A nanobody against a Flavobacterium DUF892 family protein

The starting design was a 119-residue nanobody that sat against a mostly helical face of its target, a DUF892 family protein from Flavobacterium sp. (the sequence used may be a single domain of it). All structures and binding outcomes here were computed by a predictive model, and none was measured in the laboratory.

Target: MITTKNNQPNQNKTDNSFQKHIESKNCNAFLDELIDIYNSEKNLNVTLPEMIKNAHDTETEKALTTHLKFTQEHIKRLEDFFVSINQPVN

Starting nanobody: QVQLQESGGGLVQAGGSLRLSCAASGSISSINIMGWYRQAPGKLRELVAAISSTDHTFYADSVKGRFTISRDNAKNTVYLQMNSLKAEDTAVYYCNAMRITKRRIENYWGQGTQVTVSS

Backbone model:
């Protein structure tokens, strides 16, 4: 589970680097929240296309299509983050 | 729970090409990102390329334009096409699969395949 590393020291040098800190437990409240968001957005990415296909009017179809676009953008940004913190074991 | 089978490594002359494959099996329904890391002797393992289940791709700057990652969803396999190989590409290449569950990120690694680029 996520470590409780919430003792935030000076951000420009302490903790050495942002990336160092996924070193051991890979668990914290912030990461847990991002994982929850990611899973929710991935689920919407699967369900929204069907909702668009079944939309009964143009206004609803447009709103759902806009939502799908933002969902896909959010997924990409979360994946950027997850790859950036993925530190292989030496 | 996830097993990764790598293939395609070997010896190749500089300027040549090589294609790596990594097939995933087991509990594969929630693998979100797959890719390749490499490690040369005395160096840290580093990202080479990755691809997500939504086809979002990642490349190290040192390989952009020369390497291409792709995915075959039906086979749960990722491929790394490596063109214009250089001596500095010599390393053990490891397949990685990142599974993002509702509580954590899980990493699975292959055994590694040697790529050796000769002058």
């Amino acid at each position: 589970m996520i470590t409780t590393k919430n003792n935030q020291p000076n951000q420009n040098k302490t903790d050495n680097s942002f990336q160092k800190h996924i070193e051991s437990k890979n668990c914290n409240a912030f990461l847990d929240e991002l994982i929850d968001i990611y899973n929710s957005e991935k689920n919407l990415n699967v369900t929204l296309p069907e909702m668009i296909k079944n939309a009964h009017d143009t206004e609803t179809e447009k709103a759902l299509t806009t939502h799908l676009k933002f969902t896909q953008e959010h997924i990409k940004r979360l994946e950027d983050f997850f790859v950036s913190i993925n530190q292989p074991v030496n | 729970q996830v097993q990764l089978q790598e293939s395609g490594g070997g010896l190749v002359q500089a300027g040549g090409s090589l294609r790596l494959s990594c097939a995933a099996s087991g509990s594969i329904s929630s693998i979100n990102i797959m890719g390749w890391y490499r490690q040369a002797p005395g160096k840290l393992r580093e990202l080479v390329a990755a691809i997500s289940s939504t086809d979002h791709t990642f490349y190290a700057d040192s390989v952009k334009g020369r390497f291409t990652i792709s995915r075959d969803n039906a086979k749960n396999t990722v491929y790394l096409q490596m063109n214009s190989l250089k001596a500095e590409d010599t390393a053990v290449y490891y397949c990685n699969a990142m599974r993002i569950t509702k509580r954590r990120i899980e990493n699975y690694w292959g055994q590694g395949t040697q790529v050796t680029v000769s002058s």

Residues are numbered sequentially along each chain, not by an antibody scheme. CDR3 lay over the target's Ile35, Tyr38 and Phe82, while CDR2 faced its charged Lys42, Lys76, Glu79 and Asp80. CDR1 reached the target's Tyr38, Glu79 and Val83, and framework residues and the ends of CDR3 met a target loop carrying Asn86 and Pro88. Each mutant was made from, and compared with, the best design up to that point, called the parent.

1. The first mutant had lysine in place of Phe58, a CDR2 residue that rested on the target's Glu79, Asp80 and Val83. The calculation strongly disfavored it, and no reliable binding arrangement emerged. Lysine might seem well suited to a pair of acids, but in this setting its charge apparently could not make up for the broad packing surface of the ring.

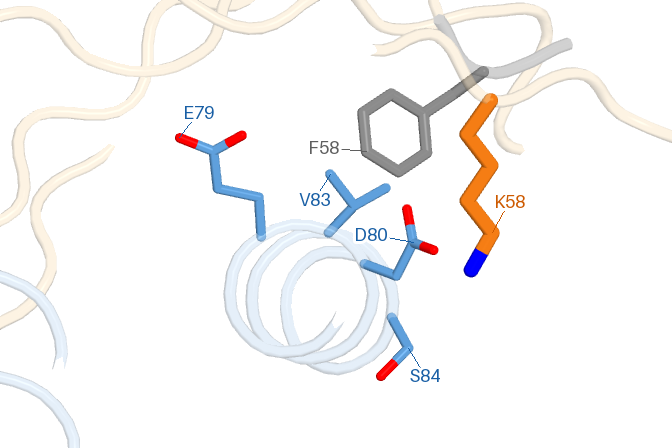
Lysine in place of Phe58 beside the target's Glu79, Asp80, Val83 and Ser84, with the old side chain in gray, the new one in orange and target residues in blue. These views use one predicted model apiece and draw its polar contacts as dashes; the text goes by what most predictions agree on, which may be fewer bonds.

2. In CDR3, lysine went in place of Arg104, which only grazed the target's Ile35. The ranking hardly moved, and the parent was retained. Lysine grazed Ile35 too, as one might expect when a peripheral side chain keeps its charge and flexibility.

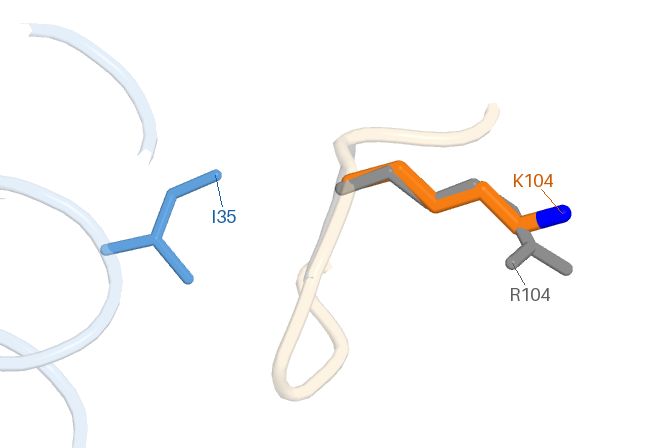
Lysine in place of Arg104, near the target's Ile35.

3. Alanine was put in place of Ile100, the CDR3 residue nestled against the target's Ile35, Tyr38 and Phe82. This mutant ranked far worse. Alanine only brushed the target's Ile35, Tyr38 and Asn39, and the nanobody shifted: its Tyr37 left the target's Pro88, and its Thr101 lost a backbone hydrogen bond to the target's Asn39. A methyl group was probably too small to fill this hydrophobic patch and hold the loop in position.

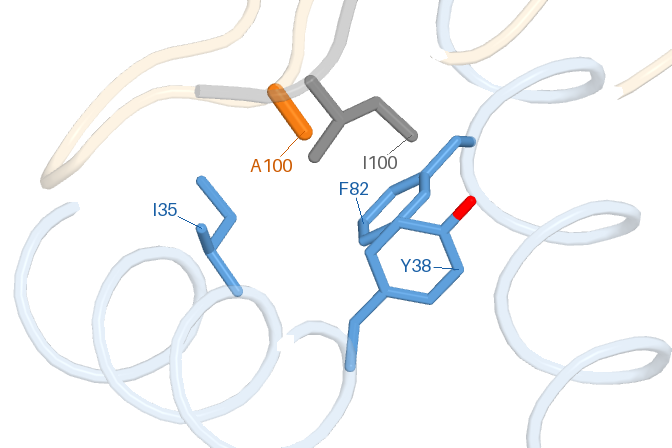
Alanine in place of Ile100, with the target's Ile35, Tyr38 and Phe82.

4. Two CDR2 swaps came together: aspartate in place of Ser53, which hydrogen bonded to the target's Lys42, and lysine in place of Phe58, which lay on the target's Glu79, Asp80 and Val83. The pair was heavily disfavored, and the model could not place the nanobody with any certainty. The lysine had done the same alone, so this showed only that the aspartate did not rescue it.

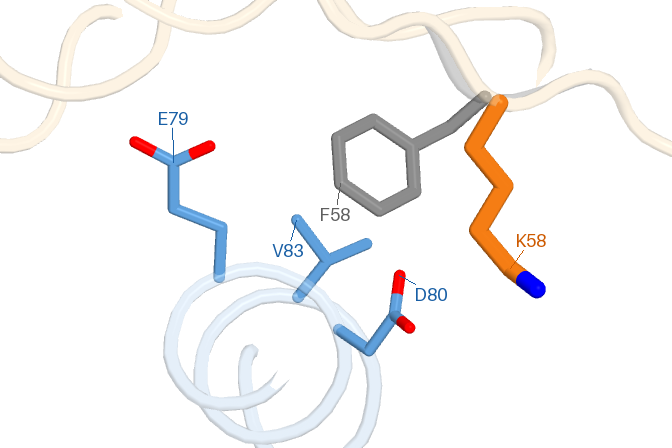
Lysine in place of Phe58, overlaid on the earlier design's pose, with the target's Glu79, Asp80 and Val83.

5. At the base of CDR3, glycine went in place of Asn96, a hydrogen-bonding partner of the target's Asn86. The result ranked far below the parent, with no dependable model of the complex. Removing the amide eliminated that side-chain bond, and glycine may also have loosened the foot of the loop.

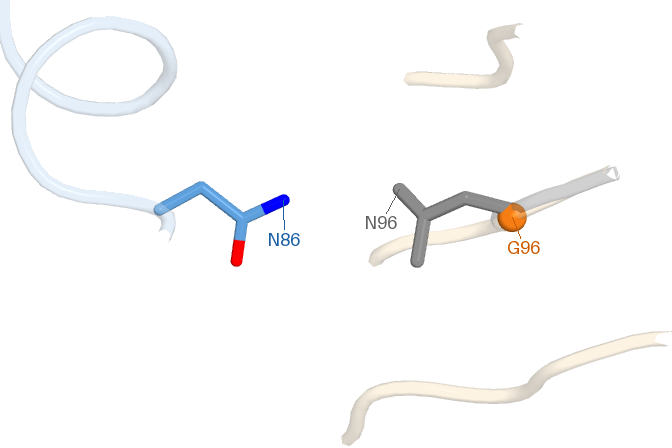
Glycine in place of Asn96, overlaid on the earlier design's pose, with the target's Asn86.

6. The next mutant had serine in place of Asn96, again altering the nanobody's link to the target's Asn86. It too ranked far worse and yielded no trustworthy pose. Serine is polar and less flexible than glycine, so the two results together suggested that this parent needed the reach or shape of asparagine.

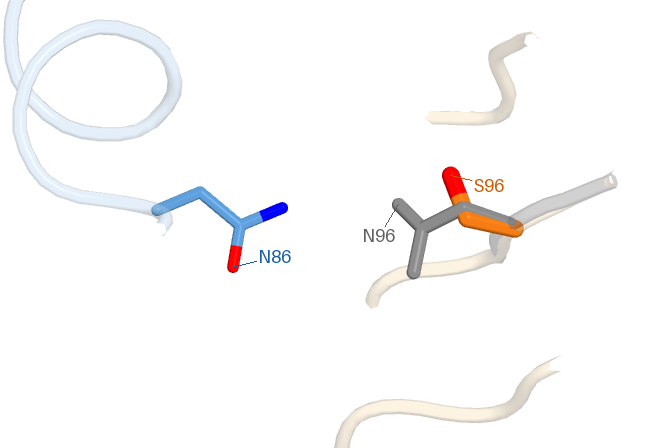
Serine in place of Asn96, overlaid on the earlier design's pose, with the target's Asn86.

7. This mutant combined lysine in place of Phe58, over the target's Glu79, Asp80 and Val83, with lysine in place of Met98, a CDR3 residue leaning on the target's Phe82 and Asn86. The calculation favored it, and it became the parent. The nanobody's Lys58 lay against the target's Asp80, while its Lys98 contacted the target's Val83 and hydrogen bonded to Asn86. The interface also rearranged. The nanobody's Leu47 and Ala50 closed on the target's Val83, and its Tyr37 gave up the target's Asn86 and Pro88 for a hydrogen bond to the Val83 backbone. Its Asn32 drew away from the target's Tyr38.

Since Lys58 alone had been so costly, adding Lys98 made the difference, perhaps by allowing this new seating around the target's Val83. Lys98 was never tested without Lys58, so whether it would have sufficed alone is unknown.

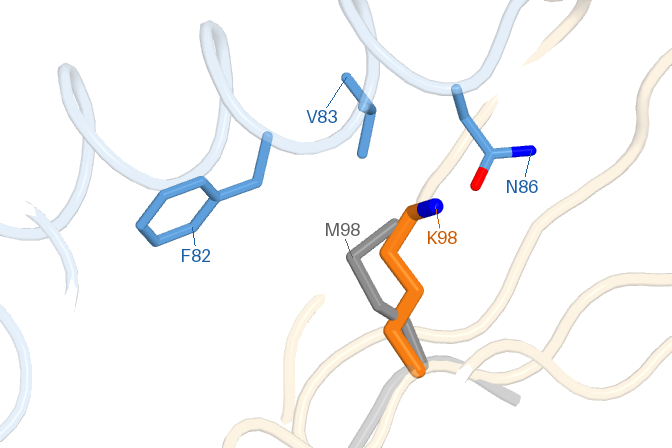
Lysine in place of Met98, with the target's Phe82, Val83 and Asn86.

8. Aspartate in place of Ser53, the nanobody's hydrogen bond partner for the target's Lys42, was now tried on the double-lysine parent. The mutant ranked better and was carried forward as the new parent. Asp53 formed a salt bridge with Lys42, which presumably outweighed the repulsion from the target's nearby Glu79. In the fourth mutant, any such benefit had been hidden by an unfavorable background.

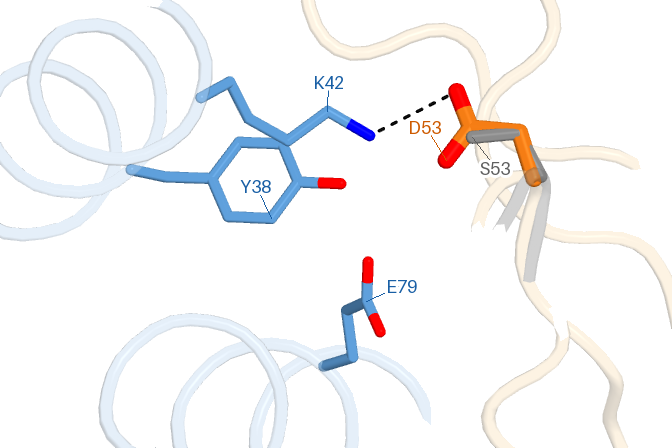
Aspartate in place of Ser53, with the old nanobody overlaid on the new pose and the target's Tyr38, Lys42 and Glu79 drawn.

9. Valine in place of Ile33, a CDR1 residue spanning the target's Glu79 and Val83, was paired with aspartate in place of Lys98, which by now rested on the target's Val83. The calculation disfavored this by a wide margin. The nanobody's Val33 kept only the target's Glu79, and its Asp98 hydrogen bonded to the target's Asn86. Its Asn32 and Asn96 regained the target's Tyr38 and Asn86, respectively, but those contacts did not compensate. Both shortened side chains had let go of Val83, a plausible cause, although neither their separate effects nor that of the charge reversal could be resolved.

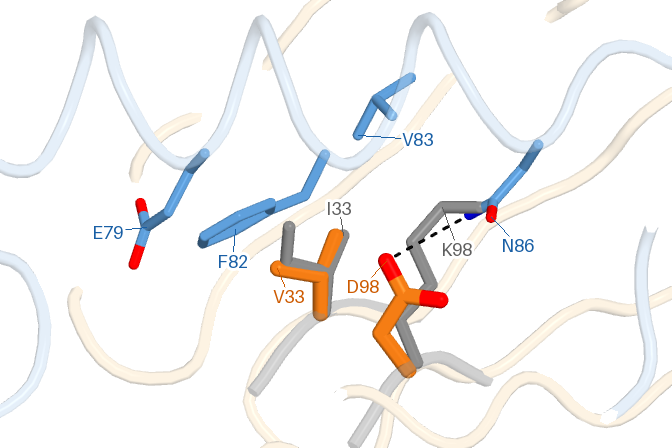
Aspartate in place of Lys98 and valine in place of Ile33, with the old nanobody overlaid on the new pose and the target's Glu79, Phe82, Val83 and Asn86 drawn.

10. Asparagine went in place of Thr101, the CDR3 residue with a backbone hydrogen bond to the target's Asn39. Mutant and parent ranked about equally, so the parent stayed. Asn101 made only glancing contact with the target's Ile35 and Asn39, suggesting that the hydrogen bond was not essential.

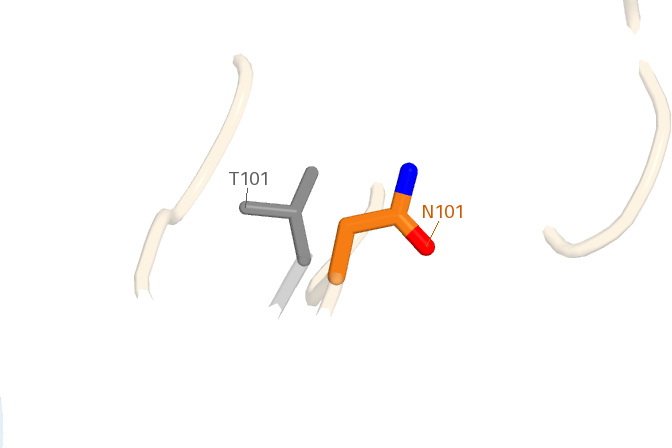
Asparagine in place of Thr101, with no target residue close enough to be drawn.

11. Further along CDR3 came lysine in place of Arg103, which skimmed the target's Asp32 and Ile35. The calculation was essentially indifferent, and the swap was not kept. Lysine skimmed the same residues, so this edge of the interface seemed to have no particular need for arginine.

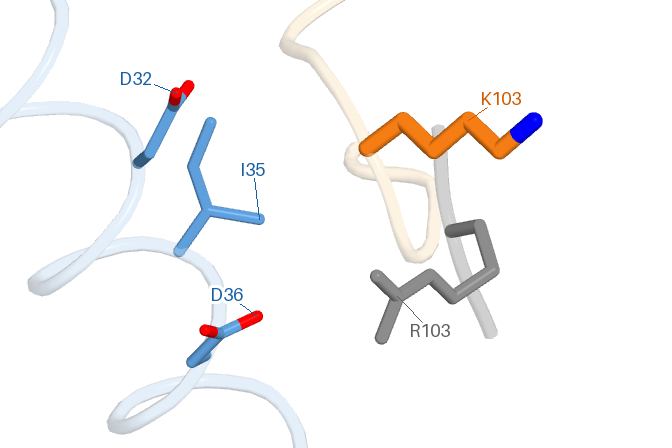
Lysine in place of Arg103, with the target's Asp32, Ile35 and Asp36.

12. Methionine was tried in place of Lys102, a CDR3 residue in slight contact with the target's Ile35, Asp36 and Asn39. It ranked neither appreciably better nor worse, leaving the parent unchanged. Met102 settled against Asn39, but nonpolar contact with a polar side chain probably offered little, and the lost charge had no evident cost.

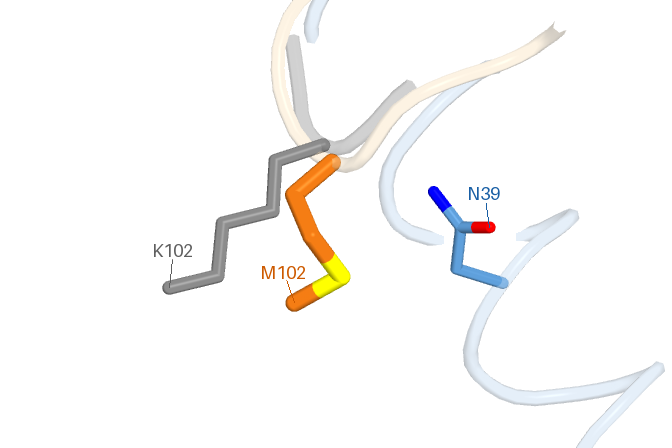
Methionine in place of Lys102, beside the target's Asn39.

13. Proline in place of Ile33, over the target's Glu79 and Val83, came with valine in place of Thr54, a CDR2 residue on the fringe of the target's Lys42, Asn45 and Glu79. The ranking fell sharply. Pro33 kept the contacts of isoleucine, whereas Val54 had no consistent partner. The nanobody's Asn32 even gained hydrogen bonds to the target's Tyr38 and Glu79, and its His56 pressed against the target's Asp80. The contacts did not explain so large a fall. Proline may have strained CDR1, or the threonine hydroxyl may have mattered, but neither swap was tested alone.

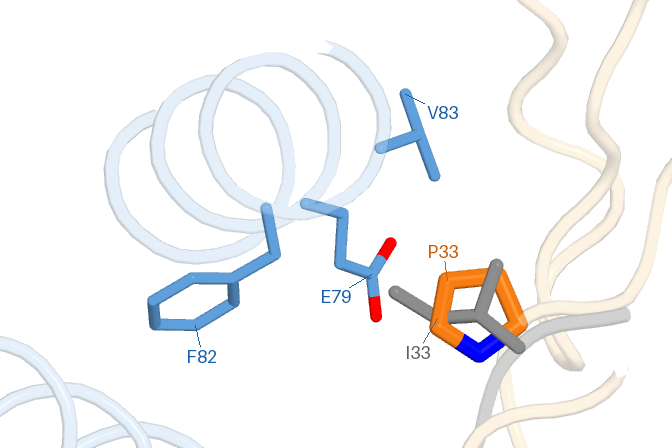
Proline in place of Ile33, with the target's Glu79, Phe82 and Val83.

14. Glutamate was put in place of His56, the CDR2 residue that lay along the target's Lys76 and hydrogen bonded to its Asp80. This was strongly disfavored, and the model found no convincing way to seat the nanobody. Although an acid could pair with Lys76, it would also face the target's Glu79 and Asp80, where repulsion and the loss of a hydrogen bond donor probably dominated.

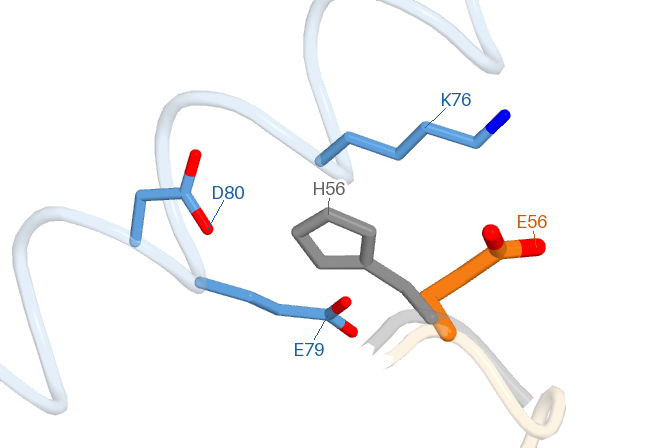
Glutamate in place of His56, overlaid on the earlier design's pose, with the target's Lys76, Glu79 and Asp80.

15. The same site then received arginine in place of His56, again between the target's Lys76 and Asp80. The mutant ranked worse, though less severely than with glutamate. Arg56 stayed against Lys76 but made no hydrogen bond to Asp80, and the nanobody's Ser52 lost its bond to the target's Glu79. With both charges disfavored, this mixed-charge site seemed to suit a compact, largely neutral hydrogen bond donor such as histidine.

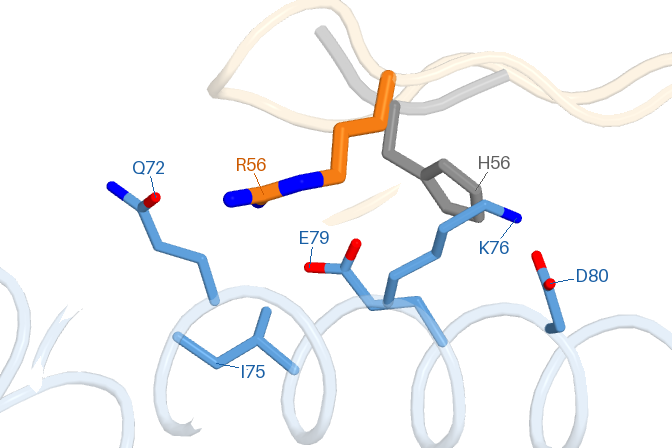
Arginine in place of His56, with the target's Gln72, Ile75, Lys76, Glu79 and Asp80.

16. Asparagine in place of Thr54, loosely touching the target's Lys42, Asn45 and Glu79, was combined with threonine in place of Ile105, a CDR3 residue seated on the target's Ile35 and Phe82. The calculation preferred the parent. Asn54 remained peripheral, near the target's Lys42, Ile75 and Glu79, and Thr105 kept the partners of isoleucine. A smaller, more polar side chain may have covered that hydrophobic surface less well, but the swap at position 54 could also have contributed.

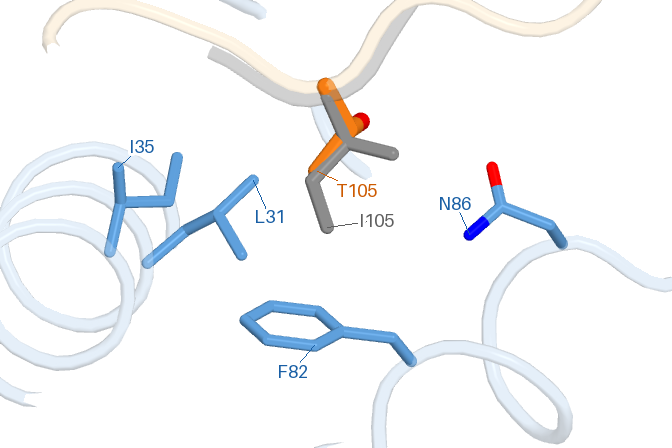
Threonine in place of Ile105, with the target's Leu31, Ile35, Phe82 and Asn86.

17. Aspartate in place of Asn32, a CDR1 residue lightly touching the target's Tyr38 and Lys42, came with glycine in place of Thr101, whose backbone bonded to the target's Asn39. This mutant ranked worse than the parent. The nanobody's Asp32 formed a salt bridge with the target's Lys42, while Gly101 only brushed the target's Ile35 and Asn39. Losing the backbone bond had cost little with asparagine at 101, so it was an unlikely explanation by itself. Glycine may have made CDR3 too flexible, or the new acid may have competed with the nanobody's Asp53 for Lys42; the two swaps were not separated.

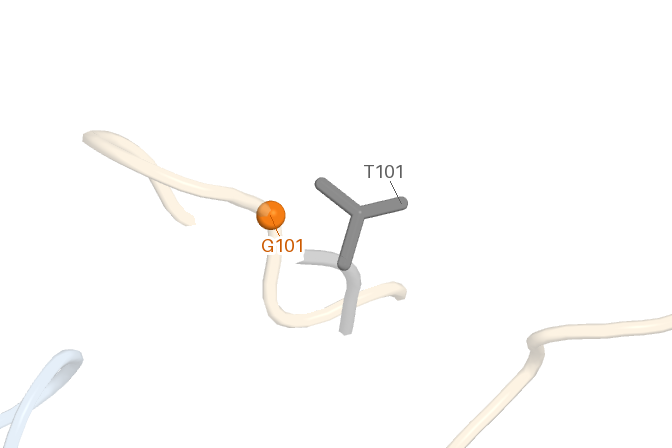
Glycine in place of Thr101, with no target residue close enough to be drawn.

The best design overall was the eighth mutant, with aspartate in place of Ser53, lysine in place of Phe58 and lysine in place of Met98. It ranked far better than the start, and its interface was predicted with confidence.

Final nanobody: QVQLQESGGGLVQAGGSLRLSCAASGSISSINIMGWYRQAPGKLRELVAAISDTDHTKYADSVKGRFTISRDNAKNTVYLQMNSLKAEDTAVYYCNAKRITKRRIENYWGQGTQVTVSS

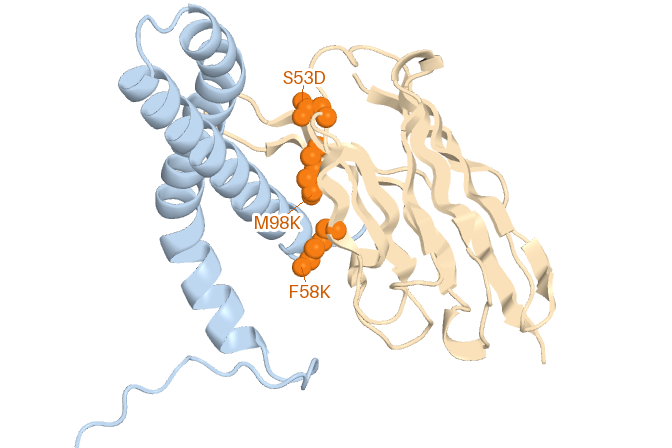
The final complex, with the target in pale blue, the nanobody in pale orange and the side chains that differ from the start as orange spheres.

The predictions favored a binder that covered two nonpolar areas of this target. The target's Val83 was surrounded by the nanobody's Ile33, Leu47, Ala50, Lys58 and Lys98, with the nanobody's Tyr37 bonded to its backbone. The two lysines were favored as a pair, and Lys58 was disfavored without Lys98. The target's Ile35, Tyr38 and Phe82 called for a sizeable hydrophobic side chain at nanobody position 100, and probably at 105. In the final model, framework Arg45 and Trp109 also held the target's loop at Gln87 and Pro88.

On the charged side, the predictions favored an acid at nanobody position 53 facing the target's Lys42 and histidine at 56 between the target's Lys76 and Asp80, with the nanobody's Ser52 bonding to the target's Glu79. Asparagine was preferred at nanobody position 96, though this was tested only in the starting design. Positions 101 to 104 each tolerated a swap without gain. The changes to avoid were trimming Ile100 or Asn96, putting glutamate or arginine at 56 and, less certainly, shortening the side chains that reached the target's Val83. A new hydrogen bond or salt bridge did not by itself ensure better predicted binding.